A nanobody against a TNase-like domain

A tyrosine sits in a loop near the C-terminal end of our target, offering an aromatic ring to lean on and a backbone to hydrogen bond with. The target is a TNase-like domain-containing protein from Alphaproteobacteria, possibly just one domain of it, and the binder is a nanobody of 122 residues. Every structure and outcome here is a computer prediction, untested by experiment.

Here is the target: MAALSCLATDGDTLRCGSERVRLVGIDAPEMPGHCASGRICVKGDPFASRDALSEAMRGKTLTIVRLGKDRYGRTIADVRADGKSLSCAQIKAGQAIYVKKWDNGQTVARQCGE

And here is the starting nanobody: QVQLQESGGGLVQAGGSLRLSCAASGRTDNTVAAGWFRQAPGKEREFVAAVNLLSGKTYNADSVKGRFTISRDNAKNTVSLQMNSLKPEDTAVYYCAADRRLLGPTGNYEYWGQGTQVTVSS

The predicted pose of the binder on its target:
């Protein structure tokens, strides 16, 4: 059984019960005040990006393949809604950018290449 | 972070052909969409063609379907536009564009070239 119940906290991050999940291979606009000094942060509306992620999950069955942990303890994962990658959905919606360095095993590149 | 440079523009008679090229340099590994747009004097910029750099899938504006073919060479970081059966109404500055998102024809692409003039005479 791999079905999940998750809430979008921003455009590339879910909370699934107590588990914090970072969507593999993408970067979304940061919430106000969350762009670290010296980092070039993604342009866009962080609330629109989060809402797009919520809408992509609405009424759908979620599955997860866990790929690792980041330095902040979040699970890096390929999360799919009715079999379609949420990372790819965000890129296609224009609500997140592709980041090859963060694309474990080129998971997103393969799925967005379909 | 990405620089785009177009080449291949020029003057051609109606019915003729041209091939445009777009060379990308810099941090190109995150780009997933590339395309061509054009702008005639006094008109708004319009979509011509695009390619998904991950899959190779292509999209053409209706006005150029059957006449223009977009292609890519990921190893050389180039995208090309083969333009056949050219008409005077194809006269425009042609711009190469790329993005780190898979944008459609109406998206506001992040990276742009300087443009290359294509002039089709009667």
């Amino acid at each position: 059984m791999a079905a999940l119940s998750c809430l979008a906290t921003d455009g590339d991050t879910l909370r699934c019960g107590s588990e914090r999940v970072r969507l593999v291979g993408i970067d979304a606009p940061e919430m106000p005040g969350h762009c670290a000094s010296g980092r070039i942060c993604v342009k866009g509306d962080p609330f629109a990006s989060r809402d797009a992620l919520s809408e992509a999950m609405r009424g759908k069955t979620l599955t997860i393949v866990r790929l690792g942990k980041d330095r902040y303890g979040r699970t890096i994962a390929d999360v799919r809604a009715d079999g379609k990658s949420l990372s790819c959905a965000q890129i296609k919606a224009g609500q997140a950018i592709y980041v090859k360095k963060w694309d474990n095993g080129q998971t997103v590149a393969r799925q967005c290449g379909e | 972070q990405v620089q785009l440079q177009e080449s291949g523009g020029g003057l051609v008679q109606a019915g003729g052909s041209l091939r445009l090229s777009c060379a990308a340099s810099g941090r190109t590994d995150n780009t997933v969409a590339a395309g061509w747009f054009r702008q005639a004097p006094g008109k708004e910029r319009e979509f011509v063609a695009a390619v998904n750099l991950l899959s190779g899938k292509t999209y053409n504006a209706d006005s150029v379907k059957g006449r223009f073919t977009i292609s890519r060479d990921n190893a050389k970081n180039t995208v090309s536009l083969q333009m056949n059966s050219l008409k005077p109404e194809d006269t425009a500055v042609y711009y190469c564009a790329a993005d780190r998102r898979l944008l459609g024809p109406t998206g506001n692409y992040e990276y742009w070239g300087q443009g290359t003039q294509v002039t089709v005479s009667s």

Numbering runs sequentially along each chain, with no antibody scheme. Our tyrosine is the target's Tyr98, and the nanobody's Asn30 and Val32, in CDR1, rest against it. In CDR2, Asn52 hydrogen bonds to the backbone of target Cys112, while Leu54 and Ser55 touch Ala109, Cys112 and Gly113 between them. In CDR3, Arg100, Arg101 and Leu102 lie along the target from Ile91 to Tyr98. Substitutions are always in the nanobody, and the residues they contact are the target's. Each mutant is compared with the working design, the best so far.

We begin with L54K+S55G, whose predicted affinity is far lower. Leu54 lies against Ala109 and Cys112, whereas the lysine meets Ile91 and forms a salt bridge with Glu114 in a different pose. Gly55 trades the serine's Gly113 contact for a brush with Lys92. A charged side chain probably suits the original nonpolar patch poorly.

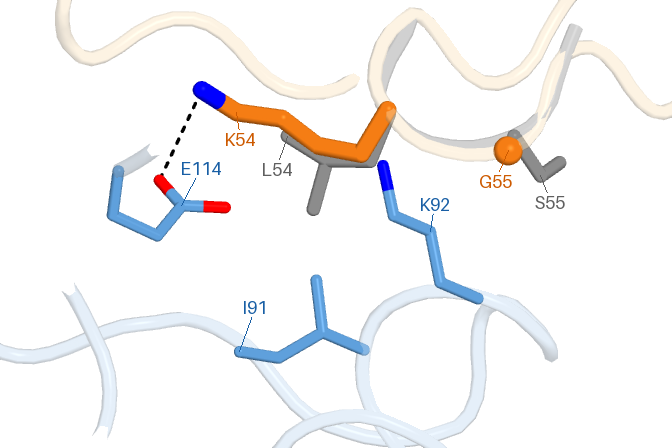
L54K+S55G, with the old binder laid onto the new pose, shows old side chains in gray, new ones in orange and target Ile91, Lys92 and Glu114 in blue. Only one of the repeated predictions is pictured each time, with dashes for its possible hydrogen bonds; the discussion ignores those that don't recur across predictions.

With L54F+S55G, computed binding goes up. Phe54 keeps the leucine's contacts with Ala109 and Cys112 and also reaches Tyr98, while Gly55 only grazes Gly113. Both mutants so far share the glycine, so phenylalanine clearly outranks lysine here, plausibly because its ring spans the patch. How the gain over the start divides between the two substitutions is unknown. This becomes the working design.

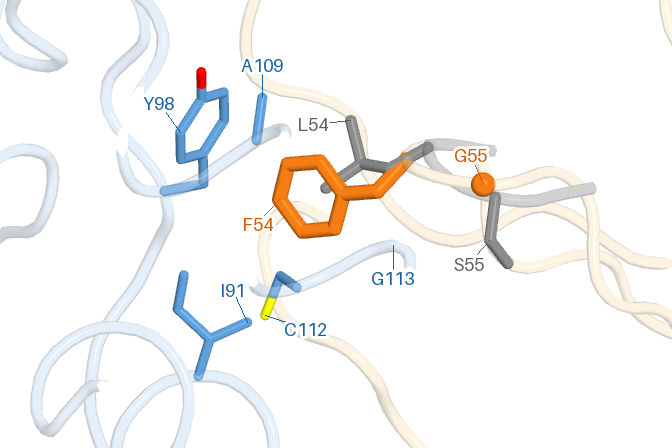
L54F+S55G is shown with target Tyr98, Ala109, Cys112 and Gly113.

N30A+L102V ranks far lower. Asn30 touches Tyr98 and Val99 and hydrogen bonds to the Lys100 backbone, but alanine holds no lasting contact. Leu102 nestles against Ile91, Lys92 and Cys112 and pairs backbones with Ile91; valine ends up at Lys43 in another pose. Either loss could be responsible.

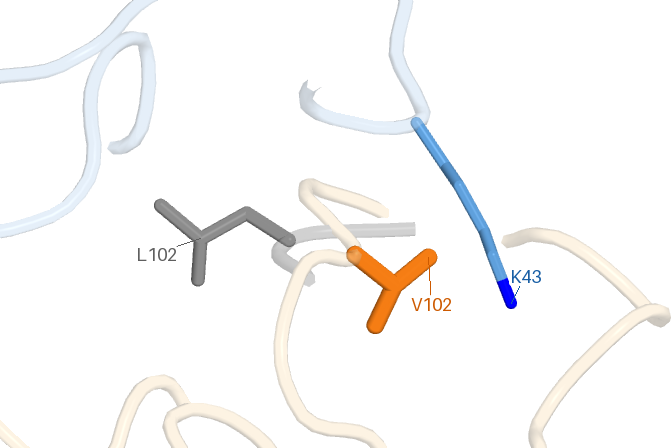
L102V appears beside target Lys43, with the old binder laid onto the new pose.

R100N+R101K is computed to be highly unfavorable, and no reliable pose emerges. Both arginines lie against Ile97, with Arg100 pairing backbones with Tyr98 and Arg101 also covering Gly94 and Ala96. Neither forms a salt bridge, so their length and shape may matter more than their charge.

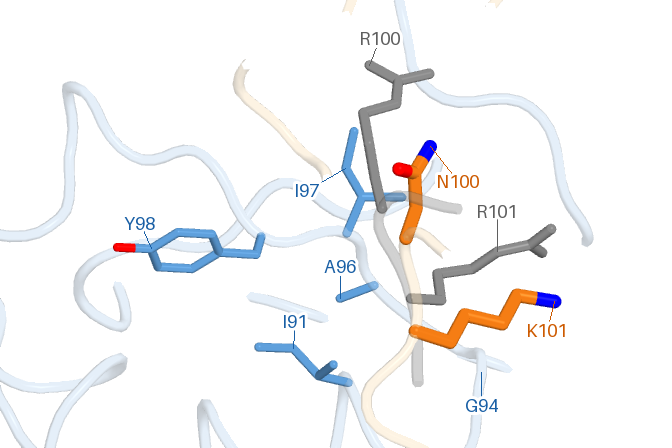
R100N+R101K is shown with target Gly94, Ala96, Ile97 and Tyr98.

For F54L+R101G, predicted affinity drops sharply and the placement is uncertain. Leucine replaces the ring that reaches Tyr98, and glycine removes the side chain over Gly94, Ala96 and Ile97. Since the starting design docks with Leu54, suspicion falls more on the glycine.

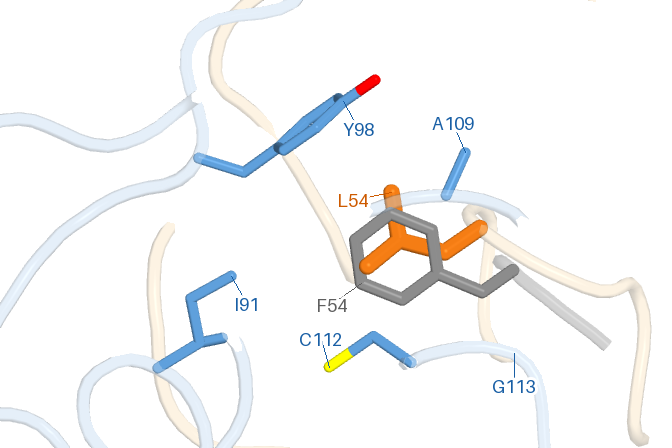
F54L is shown with target Tyr98, Ala109 and Cys112.

F54I+R100Y is far inferior by the score. With no trustworthy pose, we can only suppose that branched isoleucine fits the phenylalanine's patch badly, or that tyrosine cannot follow the arginine along Ile97.

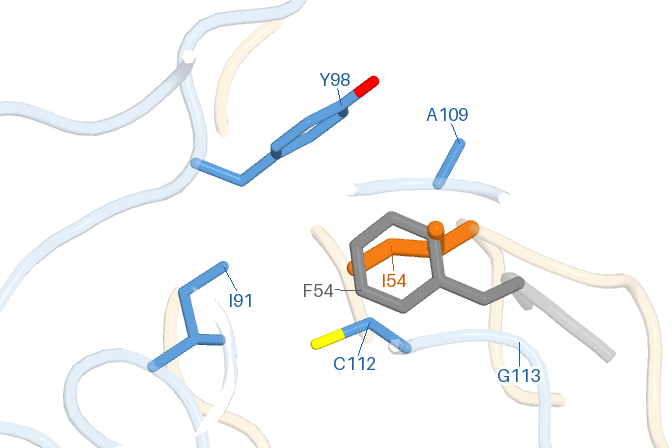
F54I appears with target Tyr98, Ala109 and Cys112.

Next is F54W+G55A, and computed binding falls steeply. Trp54 still touches Tyr98 but swaps Ala109 and Cys112 for Ile91, and Ala55 moves from the glycine's spot by Gly113 to Lys92. The shifted pose also costs Asn30 its Tyr98 contact and Asn52 its bond to Cys112. The added bulk may pry the nanobody out of place.

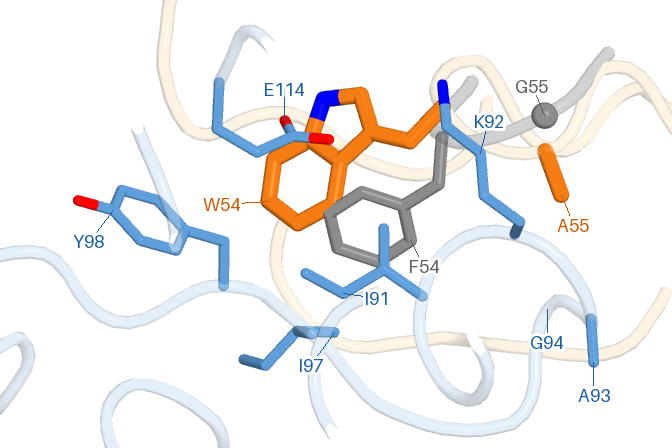
F54W+G55A is shown with target Ile91, Lys92 and Tyr98, the old binder laid onto the new pose.

D29F+G104R ranks much lower and cannot be placed with confidence. Asp29 only skims Tyr98 and Lys100, and Gly104 has no stable contact, so the contacts explain little. Perhaps the CDR3 loop needs glycine's flexibility.

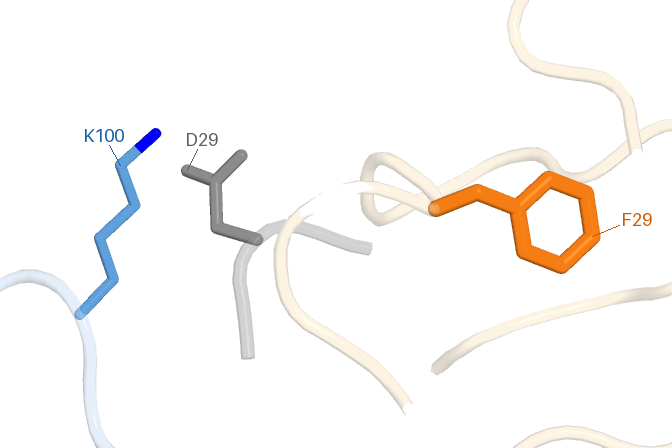
D29F appears beside target Lys100, with the mutant laid onto the earlier pose.

L102H+L103V has much lower predicted affinity. His102 touches Gly94, giving up the leucine's three partners and its backbone bond, and Val103 loses a faint contact with Gly94. Arg101 gains a hydrogen bond to the Lys43 backbone, which evidently does not compensate. A polar ring seems a poor stand-in for leucine.

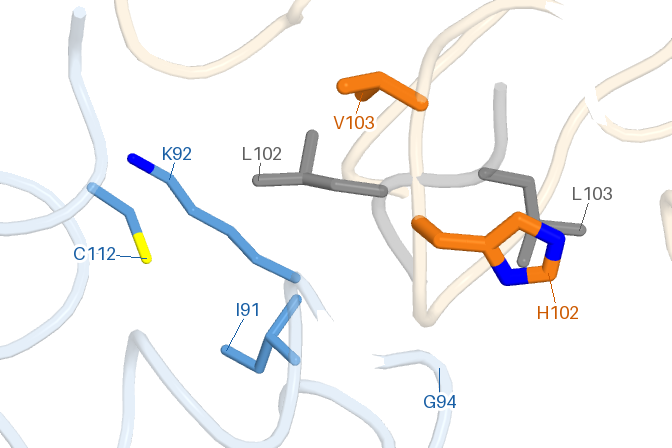
L102H+L103V is shown with target Ile91, Lys92, Gly94 and Cys112.

R100P+L102I comes out far inferior by the score, in a different pose. Proline, which has no backbone NH to donate, loses the arginine's bond with Tyr98 and only grazes Ile97. Ile102 leaves the leucine's place for Lys43, as valine did, hinting that branching near the backbone is unwelcome.

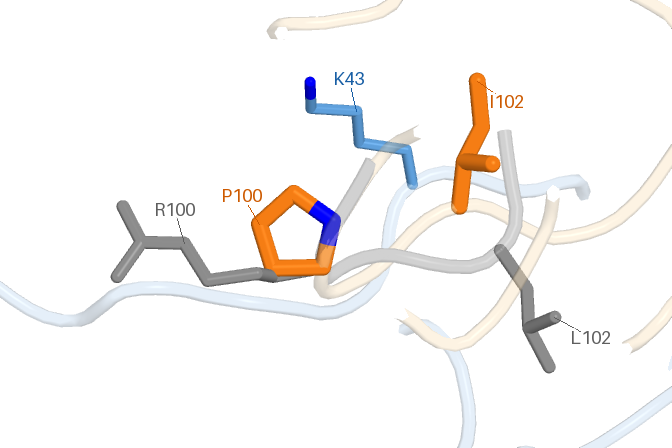
R100P+L102I appears with target Lys43, the old binder laid onto the new pose.

With F54D+G55Q, computed binding goes down a long way, and the pose is unresolved. Aspartate would put a charge where the ring covers Tyr98, Ala109 and Cys112, and glutamine would add bulk beside Gly113. Both are plausible liabilities.

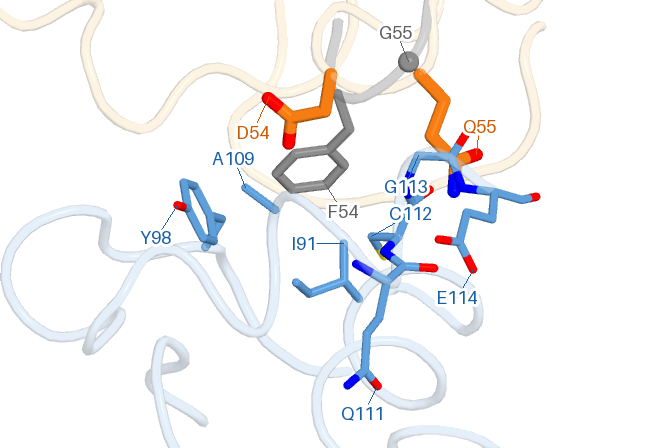
F54D+G55Q is shown with target Tyr98, Ala109, Cys112 and Gly113, the mutant laid onto the earlier pose.

N30L+F54Q is computed to be strongly unfavorable. Leu30 keeps none of the asparagine's contacts, and its side chain cannot hydrogen bond. In the new pose, Gln54 touches Ile97 and Tyr98 and bonds to the Tyr98 backbone, abandoning Ala109 and Cys112. Again, a new polar contact accompanies the loss of the original arrangement.

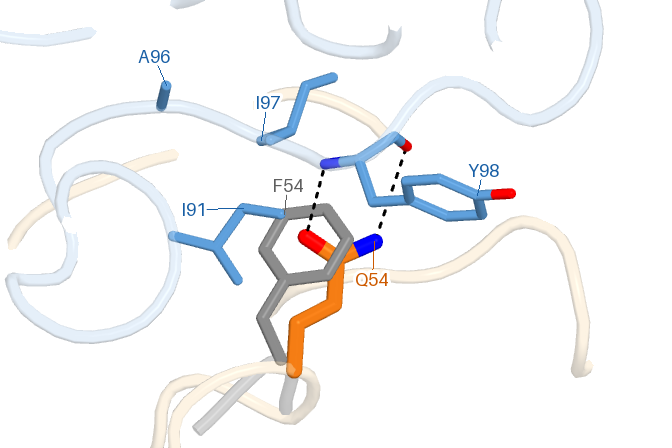
F54Q appears with target Ile97 and Tyr98, the old binder laid onto the new pose.

L103I+G104I ranks far below the working design, without a dependable pose. Leu103 just brushes Gly94 and Gly104 holds nothing steadily, so lost contacts hardly account for it. Two branched residues may distort the loop beside Leu102.

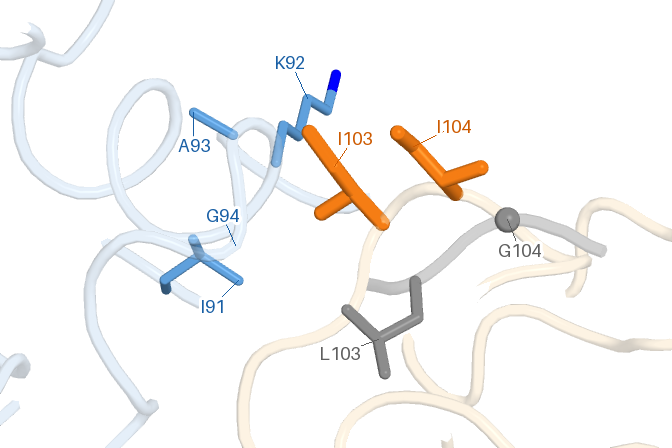
L103I+G104I is shown near target Ile91, Lys92 and Gly94, the mutant laid onto the earlier pose.

Predicted affinity is much lower for G55D+R101G, whose position is uncertain. Aspartate brings a charge near Gly113, and Arg101's cover of Gly94, Ala96 and Ile97 is gone. This time Phe54 is present, and it is not enough.

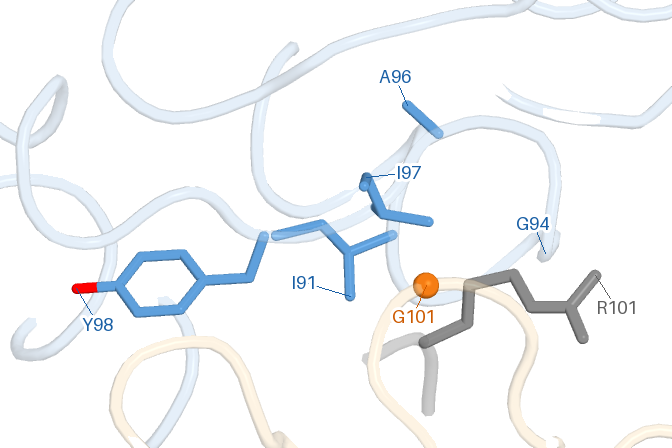
R101G appears with target Gly94, Ala96 and Ile97, the mutant laid onto the earlier pose.

P105R+N108D is superior by the score. Neither position touches the target steadily, before or after, but Asn52 now leans on Gly113 and hydrogen bonds to its backbone. The effect may be indirect, through the shape of CDR3; the contacts do not show how, or which substitution matters. We carry both into the working design.

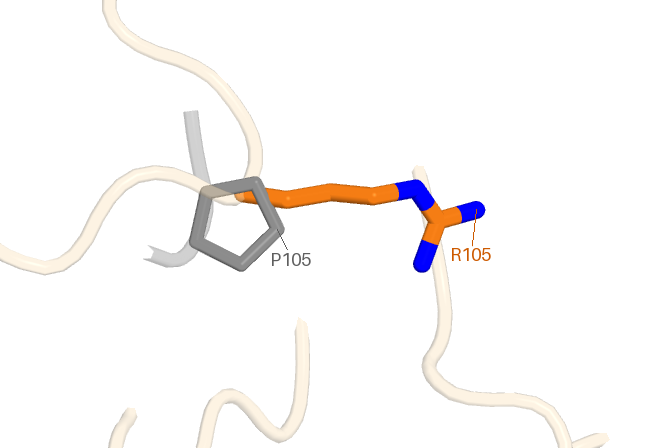
P105R is shown, with no target residue close enough to draw.

K57R+L102D sends computed binding sharply down, leaving no credible pose. Lys57 only skirts Gly113 and Glu114, and arginine keeps its charge. The likelier cause is aspartate in the leucine's greasy spot by Ile91 and Cys112.

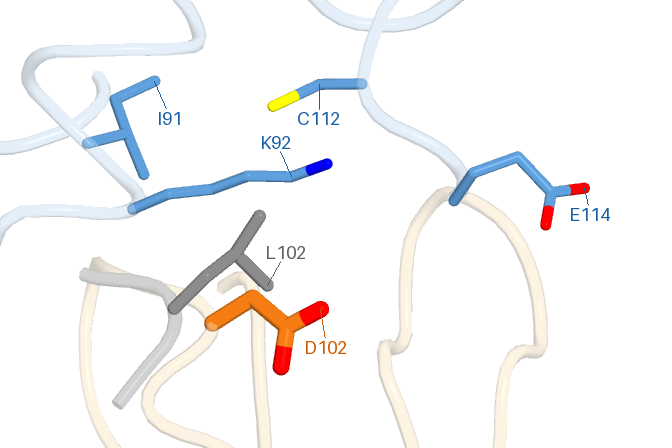
L102D appears with target Ile91, Lys92 and Cys112, the mutant laid onto the earlier pose.

F54Y+L102K ranks much lower, also with no settled pose. Tyrosine adds a hydroxyl to the ring over Ala109 and Cys112, and lysine brings a positive charge next to target Lys92. We cannot judge either one separately.

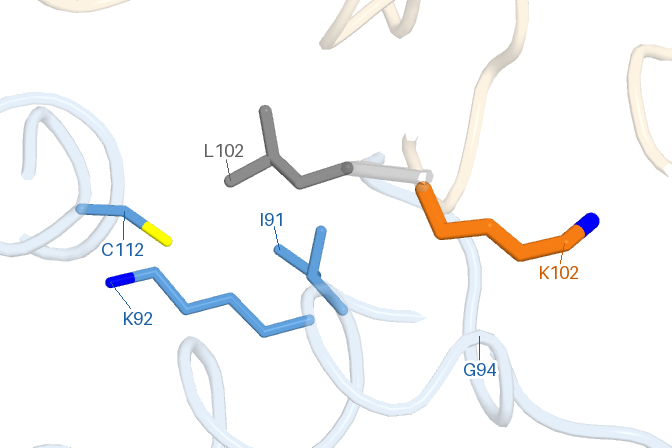
L102K is shown with target Ile91, Lys92 and Cys112, the mutant laid onto the earlier pose.

R100Y+L102Y is computed to be very unfavorable and yields no firm placement. Rings replace both residues that pair backbones with the target, at Tyr98 and Ile91, and may be too bulky to let the chains approach.

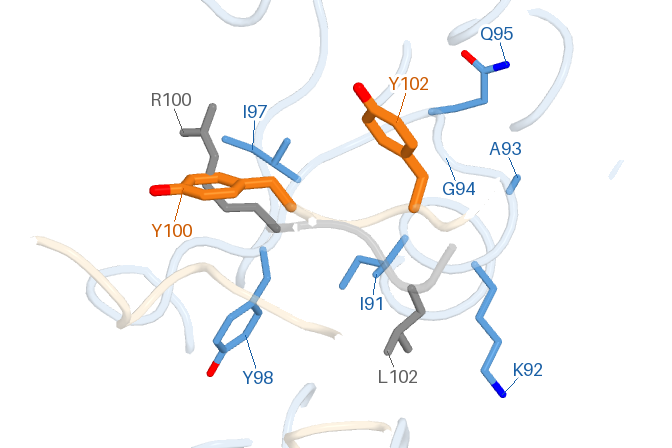
R100Y+L102Y appears with target Ile91, Lys92, Ile97 and Tyr98, the mutant laid onto the earlier pose.

The best design overall is therefore L54F+S55G+P105R+N108D, which ranks far higher than the start and has a confidently predicted interface.

Here is its sequence: QVQLQESGGGLVQAGGSLRLSCAASGRTDNTVAAGWFRQAPGKEREFVAAVNLFGGKTYNADSVKGRFTISRDNAKNTVSLQMNSLKPEDTAVYYCAADRRLLGRTGDYEYWGQGTQVTVSS

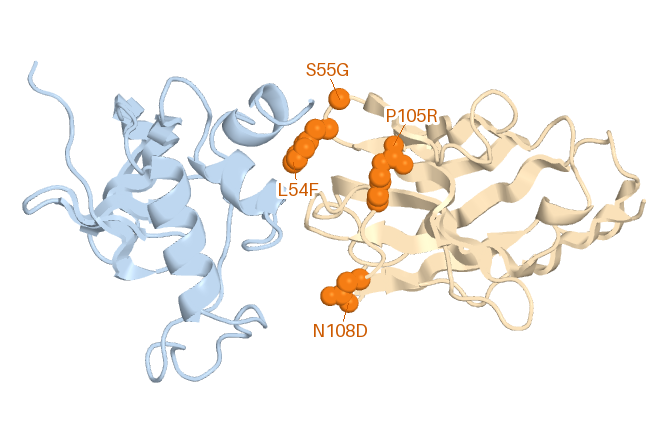
The final complex shows the target in pale blue, the binder in pale orange and side chains that differ from the start as orange spheres.

So what does this target want? Substitutions always come in pairs here, so single positions are read by inference. The predictions favor phenylalanine at binder position 54, spanning target Tyr98, Ala109 and Cys112, with glycine beside it. They favor leucine at 102, against Ile91, Lys92 and Cys112, and long arginines at 100 and 101 along Ile97. Much of the recognition uses the target's backbone: Asn30 bonds to Lys100, Asn52 to Cys112 and Gly113, Arg100 to Tyr98, Arg101 to Gly94 and Leu102 to Ile91. Away from the interface, Arg105 and Asp108 are favored together.

The predictions argue against charge, extra bulk or branching near the backbone at 54 and 102, against nonpolar replacements for Asn30, and against giving up either interface arginine or Gly104. They also give little reason to chase a new salt bridge or hydrogen bond at the cost of the nonpolar fit beside Tyr98.